Scientist: An arginine sits one helical turn from an aspartate on our target, the HPt domain-containing protein from Lunatimonas, and an antibody Fv is designed against that surface.

The target sequence is: MESIGRHIDYDKVEEMVEGDEEFRTQLFQAIQVAIRELQDTYAKGIMLKDMDMIRQARHKIKPTLFLFGLETLNRTLSDGKRLMSAGGMDQDFSDHLRSFMGVINELQEELEKFV

The starting design is: VH: QVQLQESGPGLVAPSQSLSITCTVSGFPLSDKTINWVRQPPGKGLEWLGMINLRGIATYNSALKSRLSISKDNSKSQVFLKMNSLHTDDTARYYCARMSGDYLDYWGQGTTVTVSS VL: DIVLTQSPASLSASVGETVTITCRASGNIRLYVAWYQQKQGKSPQLLVYYAFLLEDGVPSRFSGSGSGTQYSLKINSLQPDDFGSYYCQHNDNGTTFGGGTKLEIK

Predicted starting complex, target first:
């Protein structure tokens, strides 16, 4: 799958599915659900200044980040973690959220090509 | 640099069909969902439908029986067809690009008048 | 399907005033709402997405808020350029718009 994808490590996907097309589709569908849940919970956590909600969202997505090599999303979440650790929740997170939403949108568009 | 431009017939008779072309530039049409929206004179925005990256169209349920949306990625063109026109179909017709759930770039629109 | 109800349908205000436009959804839309501005004779332009994020280039006197089924667009210190129509929007495998709010100079 020589794709122009920016977000998914397709070698890791192929290692996991070993040519099973139905399983590949099921995995991409599962990633879509996980990404939408992350979007809902992470952004809401920031709006509410709820660090527990944010931590839970980061924790829940970690297996997906690792298994599918979602490096850009992982960096974006790590950047958010550093901002929150350094300055607390009383900062303006608008620029971070725009970056996060942009990465989520790109990833969702990439996934949509396969489901 | 992102641009969308609608081209349509201007004046159409009742019971005939409407065809509008949206030509896009500044992004690959294969990467984005394109929406069609219309606005009758002095009225609000009405969503007509959209075509996703894979070429699958979704339609406003009230208009579905009369609408067809298709595209040609290689020409960067999206096509709207509406059959069985009424005078109530007189409107300005827009195409718009979707990023996430939101319409971030709009064409200038093209006015279609349905009149005897 | 979600229905969006905007209020008021029209509003007159003076330059310098603060106004609030509301959008009520028929079900929980989880902050997935956008606001568009349409000036007379022009195409709509995205102002706010995800309930509260300003599109690039939008002045900070615009702000969005809300949760669940109730959302608002607030315009502080109205400028002459702010007069026109405003629409809320939601997408869930299909787009719906509110009925619009026409903001007129008093």
């Amino acid at each position: 799958m020589e794709s122009i994808g920016r977000h998914i490590d397709y070698d890791k996907v192929e290692e996991m599915v070993e040519g099973d097309e139905e399983f590949r589709t099921q995995l991409f569908q599962a990633i879509q659900v996980a990404i939408r849940e992350l979007q809902d919970t992470y952004a809401k956590g920031i709006m509410l200044k709820d660090m527990d909600m944010i931590r839970q969202a980061r924790h829940k997505i970690k297996p997906t980040l690792f298994l599918f090599g979602l490096e850009t999303l992982n960096r974006t979440l790590s950047d958010g973690k550093r901002l929150m650790s350094a300055g607390g929740m009383d900062q303006d997170f608008s620029d971070h959220l725009r970056s996060f939403m942009g990465v989520i949108n790109e990833l969702q568009e990439e996934l949509e090509k396969f489901v | 640099q992102v641009q969308l431009q609608e081209s349509g017939p201007g004046l159409v008779a009742p019971s005939q069909s409407l065809s509008i072309t949206c030509t896009v530039s500044g992004f690959p049409l294969s990467d984005k969902t394109i929406n069609w929206v219309r606005q009758p004179p002095g009225k609000g925005l009405e969503w007509l439908g959209m075509i996703n990256l894979r070429g699958i169209a979704t339609y406003n349920s009230a208009l579905k029986s009369r609408l067809s949306i298709s595209k040609d990625n290689s020409k960067s063109q999206v096509f709207l067809k509406m059959n069985s026109l009424h005078t109530d179909d007189t409107a300005r017709y827009y195409c718009a690009r979707m990023s996430g759930d939101y319409l971030d770039y709009w064409g200038q629109g093209t006015t279609v008048t349905v009149s005897s | 399907d979600i229905v969006l109800t905007q209020s008021p349908a029209s509003l007159s205000a003076s330059v310098g005033e603060t106004v609030t436009i509301t959008c009520r959804a028929s079900g929980n839309i989880r902050l997935y709402v956008a606001w568009y501005q349409q000036k007379q004779g022009k195409s709509p332009q995205l102002l706010v997405y995800y309930a509260f994020l300003l599109e690039d280039g939008v002045p900070s006197r615009f702000s969005g808020s809300g949760s669940g089924t109730q959302y608002s667009l607030k315009i502080n210190s109205l400028q002459p350029d702010d007069f026109g129509s405003y629409y809320c929007q939601h997408n869930d495998n299909g787009t719906t718009f509110g009925g619009g709010t026409k903001l007129e100079i008093k």

How do the two meet?

Colleague: Numbering each chain sequentially, the light chain covers the target's R36 and D40, the pair you mention, and a hydrophobic patch of M47, L97 and M101. The heavy chain reaches R36 too, along with the target's tail from E109 to V115. All structures and outcomes here come from computation, with no assay behind them. Antibody residues are marked heavy or light, and each variant is compared with the reference, the best design so far.

Scientist: What does heavy D101A do in CDR-H3?

Colleague: It is predicted to destabilize the complex greatly. The aspartate forms a salt bridge with the target's R36, which alanine cannot do, and the variant has no reliable pose.

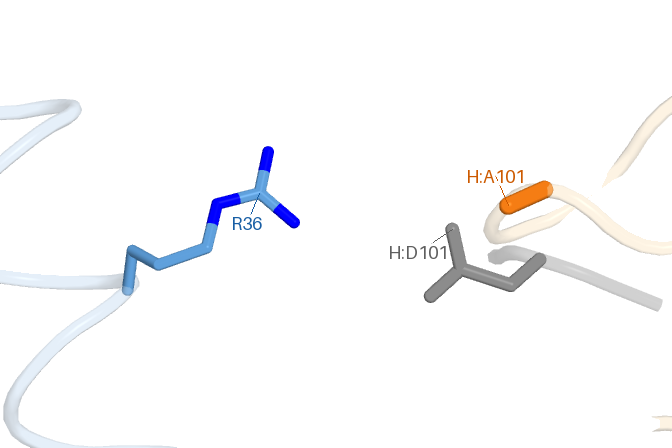
Heavy D101A beside target R36, with the old side chain gray, the new one orange and target residues blue. These views use one predicted model apiece and draw its polar contacts as dashes; the discussion ignores those that don't recur across predictions.

Scientist: And light Y32F, in CDR-L1?

Colleague: That is expected to be a much weaker binder. The tyrosine lies against the target's R36, Q39 and D40 and hydrogen-bonds to D40. Phenylalanine lacks only the hydroxyl, yet its placement is uncertain, which suggests that the polar contact matters.

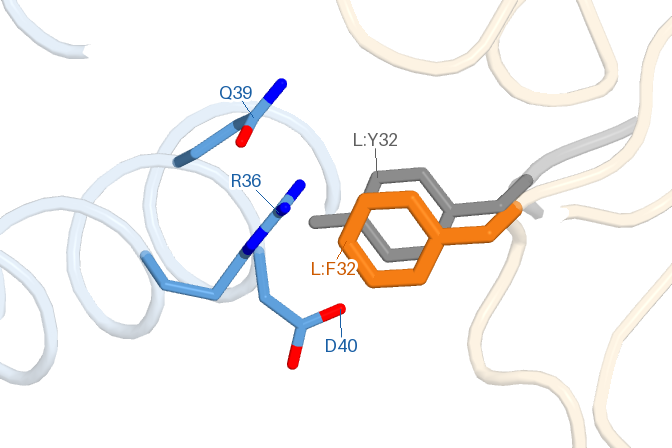
Light Y32F with target R36, Q39 and D40.

Scientist: What about a larger ring, light Y32W?

Colleague: It is predicted to diminish binding sharply, and no dependable arrangement emerges. Tryptophan can donate a hydrogen bond, but its bulk and geometry may keep it from offering one to the target's D40.

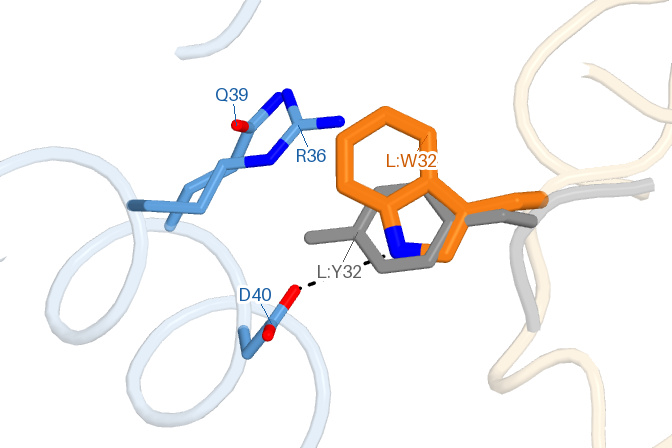
Light Y32W near target R36, Q39 and D40.

Scientist: How does heavy D31H fare in CDR-H1?

Colleague: It is expected to be a weaker binder. The salt bridge to the target's K113 gives way to packing and a hydrogen bond with the target's E2. Apparently that does not repay the lost charge pair.

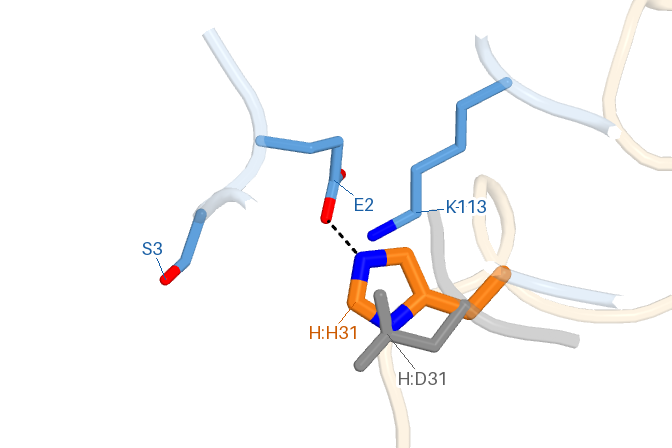
Heavy D31H with target E2, S3 and K113.

Scientist: Light R30D reverses a charge in CDR-L1. What follows?

Colleague: Predicted binding is about the same, so the reference stays. The arginine pairs with the target's D40, whereas the aspartate pairs with its K44, and light Y32 loses its packing against target Q39. One salt bridge seems to substitute for the other.

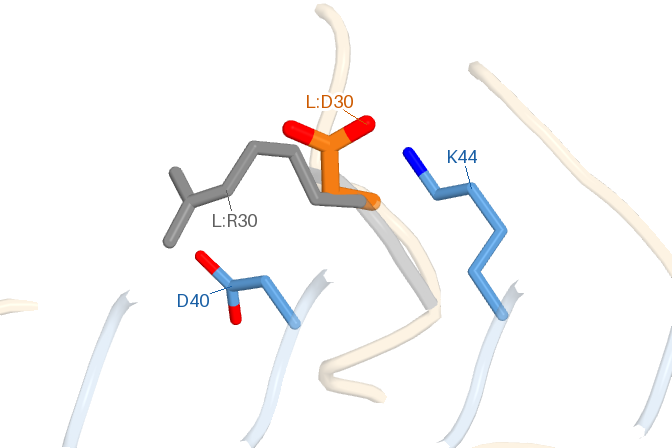
Light R30D with target D40 and K44.

Scientist: What happens with light L53N, in CDR-L2?

Colleague: The mutation is predicted to destabilize the complex severely. Leucine rests against the target's L97, while the asparagine variant cannot be placed with confidence. A polar amide is probably a poor partner for that hydrophobic surface.

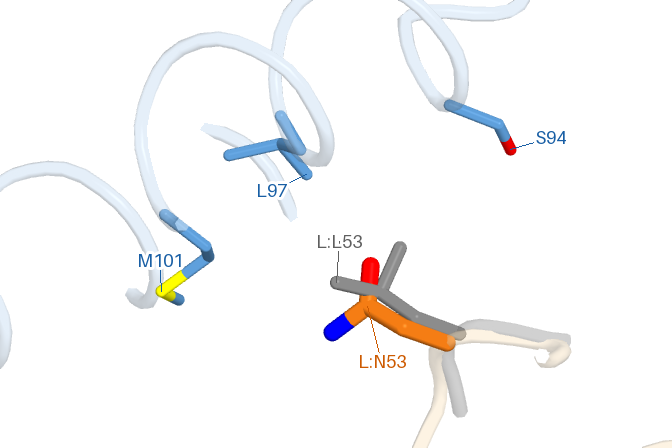
Light L53N, overlaid on the reference pose, with target S94, L97 and M101.

Scientist: And next door, light L54K?

Colleague: It leaves predicted binding essentially unchanged. Both residues hydrogen-bond to the target's R98 through their backbone, which may explain why the side chain can differ.

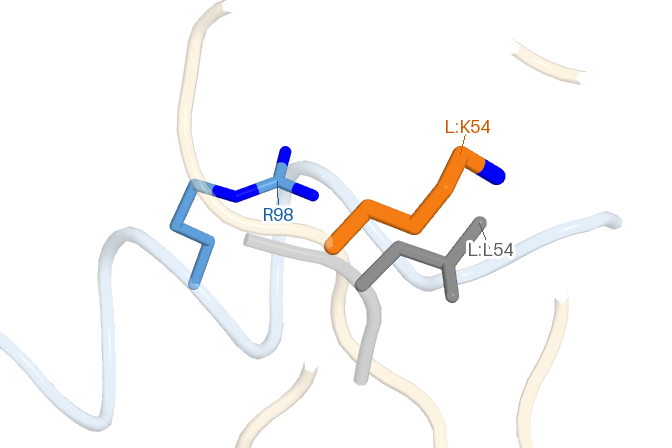
Light L54K beside target R98.

Scientist: What does light Y50R do in the same loop?

Colleague: A far weaker binder is expected. The tyrosine sits against the target's A43 and M101, and with arginine there is no trustworthy pose. A long, charged side chain may suit those nonpolar neighbors badly.

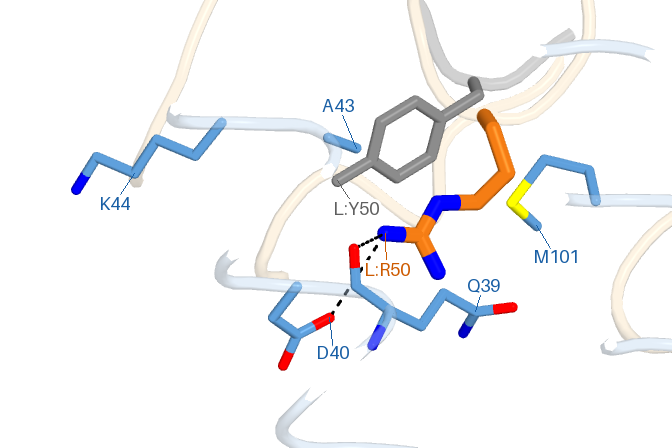
Light Y50R with target Q39, D40, A43, K44 and M101.

Scientist: Back in CDR-H3, what about heavy S99H?

Colleague: It is predicted to diminish binding. Serine only grazes the target's N105 and E109, whereas histidine packs against N105 and hydrogen-bonds to E109. Those added contacts do not explain the loss.

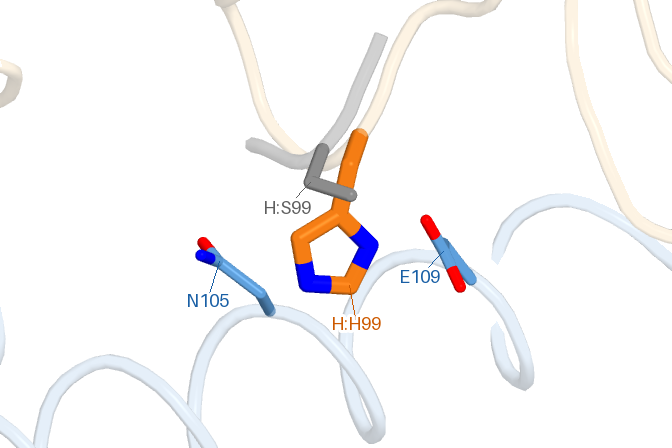
Heavy S99H with target N105 and E109.

Scientist: And heavy S99T?

Colleague: No real change in binding is predicted. Threonine adds a methyl group and settles against the target's N105, with no evident benefit, so the reference keeps serine.

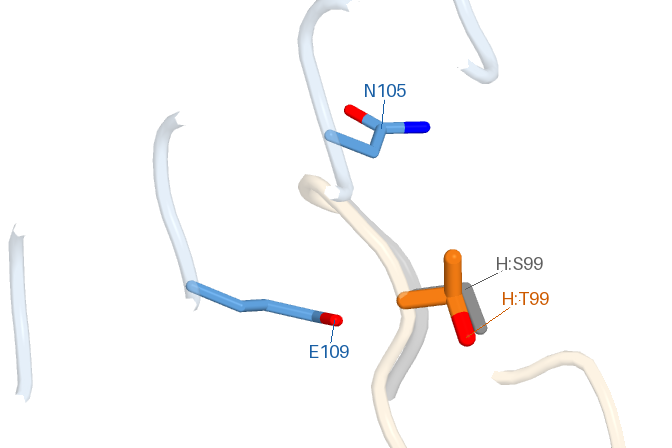
Heavy S99T near target N105 and E109.

Scientist: How does an aromatic side chain do in heavy D101F?

Colleague: It is predicted to destabilize the complex greatly. Phenylalanine cannot replace the salt bridge to the target's R36, and the binding geometry becomes uncertain. As with alanine, the missing negative charge is the likely cause.

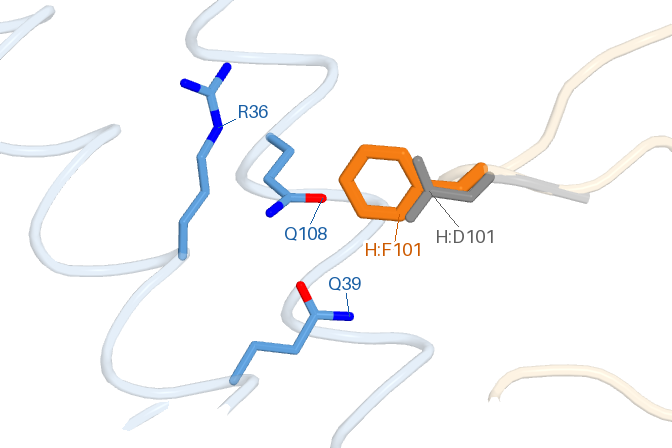
Heavy D101F with target R36, Q39 and Q108.

Scientist: What about light Y32T?

Colleague: That variant is expected to be a much weaker binder, and it lacks a convincing pose. Threonine has a hydroxyl, but is probably too short to reach the target's D40 or cover its R36 as tyrosine does.

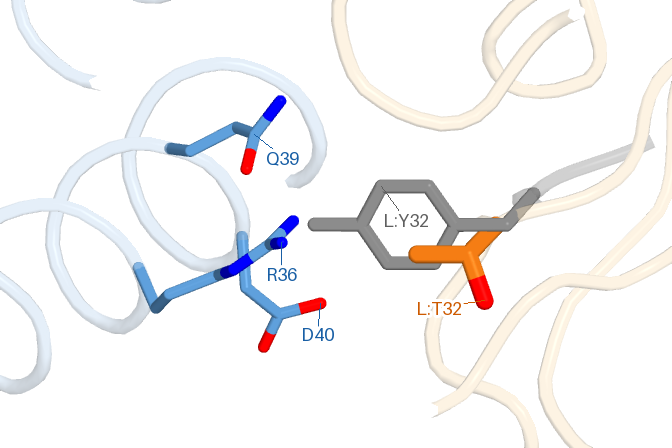
Light Y32T with target R36, Q39 and D40.

Scientist: What comes of light Y50K?

Colleague: It is predicted to diminish binding steeply, with no secure placement on the target. Like arginine, lysine puts a flexible, positive chain where a ring meets the target's A43 and M101, and it may fail for the same reason.

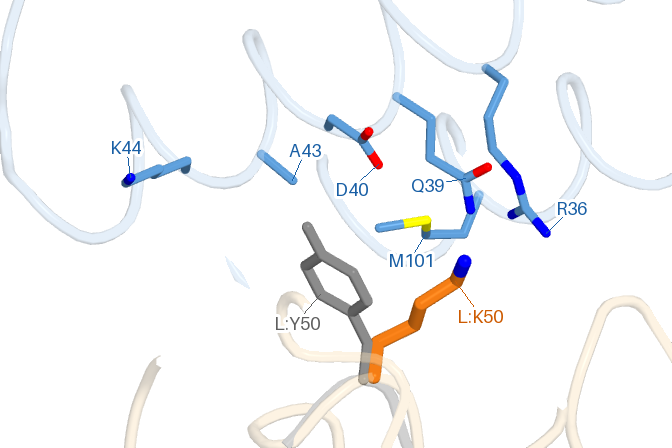
Light Y50K, overlaid on the reference pose, with target R36, Q39, D40, A43, K44 and M101.

Scientist: And light Y50H?

Colleague: It is predicted to stabilize the complex, and this variant becomes the reference. Histidine keeps the contact with the target's M101 and gives up A43. Meanwhile light L31 gains packing against target K44, and light Y32 gains a hydrogen bond to target Q39. A smaller, mostly neutral ring may preserve the useful packing while letting CDR-L1 fit better.

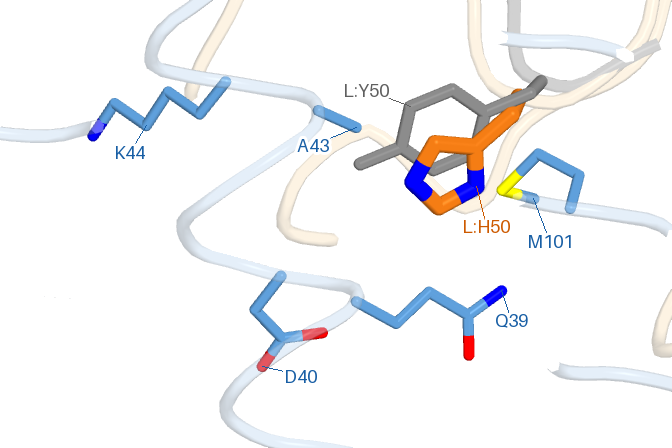
Light Y50H with target Q39, D40, A43, K44 and M101.

Scientist: With light H50 in place, what does light Y32F do?

Colleague: Again a far weaker binder is expected, with no reliable pose. The tyrosine now hydrogen-bonds to both Q39 and D40 of the target, and the phenylalanine side chain can supply neither bond.

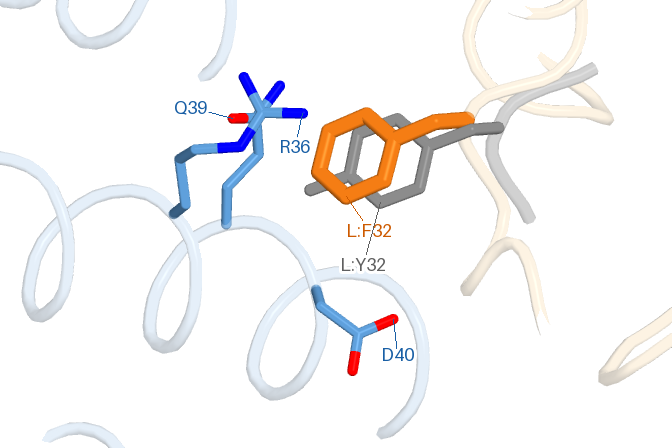
Light Y32F beside target R36, Q39 and D40.

Scientist: How about heavy D101E?

Colleague: Predicted binding holds steady, and the mutation is not carried forward. Glutamate is longer but keeps the salt bridge to the target's R36. Set beside alanine and phenylalanine, it suggests that charge matters more here than exact length.

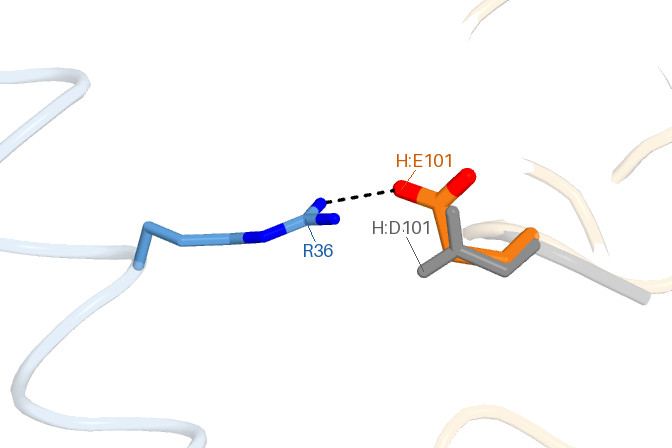
Heavy D101E beside target R36.

Scientist: And light Y32R?

Colleague: It is predicted to boost binding, and it joins light Y50H in the reference. The hydrogen bonds to the target's Q39 and D40 give way to a salt bridge with D40, and light R30 gains packing against that same aspartate. The new arginine still lies against the target's R36, although this brings like charges close. The salt bridge plausibly outweighs the repulsion, and arginine offers a long reach with a polar tip that phenylalanine, tryptophan and threonine do not match.

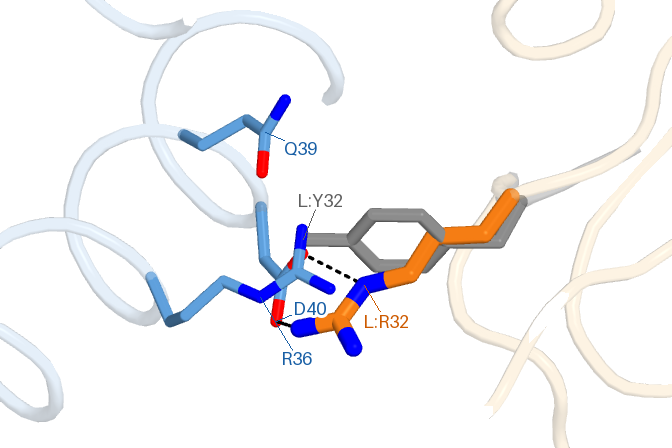
Light Y32R with target R36, Q39 and D40.

Scientist: Which design comes out best overall?

Colleague: The one carrying light Y50H and light Y32R. It is expected to be a stronger binder than the starting design, and its interface is predicted with moderate confidence.

Its sequence is: VH: QVQLQESGPGLVAPSQSLSITCTVSGFPLSDKTINWVRQPPGKGLEWLGMINLRGIATYNSALKSRLSISKDNSKSQVFLKMNSLHTDDTARYYCARMSGDYLDYWGQGTTVTVSS VL: DIVLTQSPASLSASVGETVTITCRASGNIRLRVAWYQQKQGKSPQLLVYHAFLLEDGVPSRFSGSGSGTQYSLKINSLQPDDFGSYYCQHNDNGTTFGGGTKLEIK

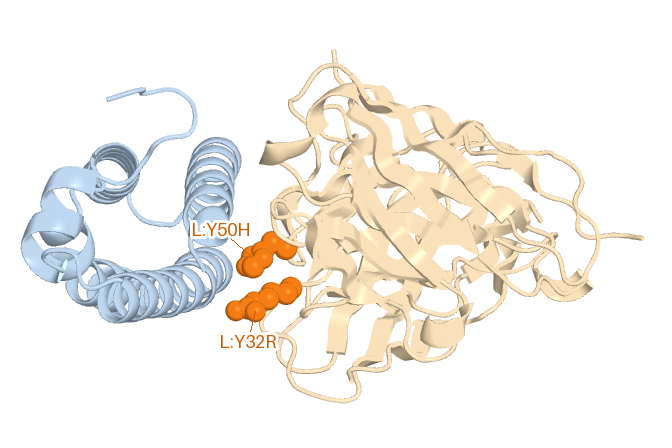
The final complex, with the target pale blue, the binder pale orange and the side chains of light Y32R and light Y50H as orange spheres.

Scientist: So what does this target want from a binder?

Colleague: The predictions favor an acidic side chain at heavy 101 for the target's R36, and aspartate at heavy 31 for its K113. At light 32 they favor a long hydrogen-bond donor that reaches the target's D40, with arginine best, though it appears only alongside light H50. The hydrophobic patch favors leucine at light 53 against target L97, and a ring at light 50, preferably histidine, against target M101.

Light 30 and light 54 each tolerate a very different side chain, while extra bulk at heavy 99 brings no predicted gain. The predictions argue against removing either heavy-chain acid, and against phenylalanine, tryptophan or threonine at light 32, arginine or lysine at light 50, asparagine at light 53 and histidine at heavy 99.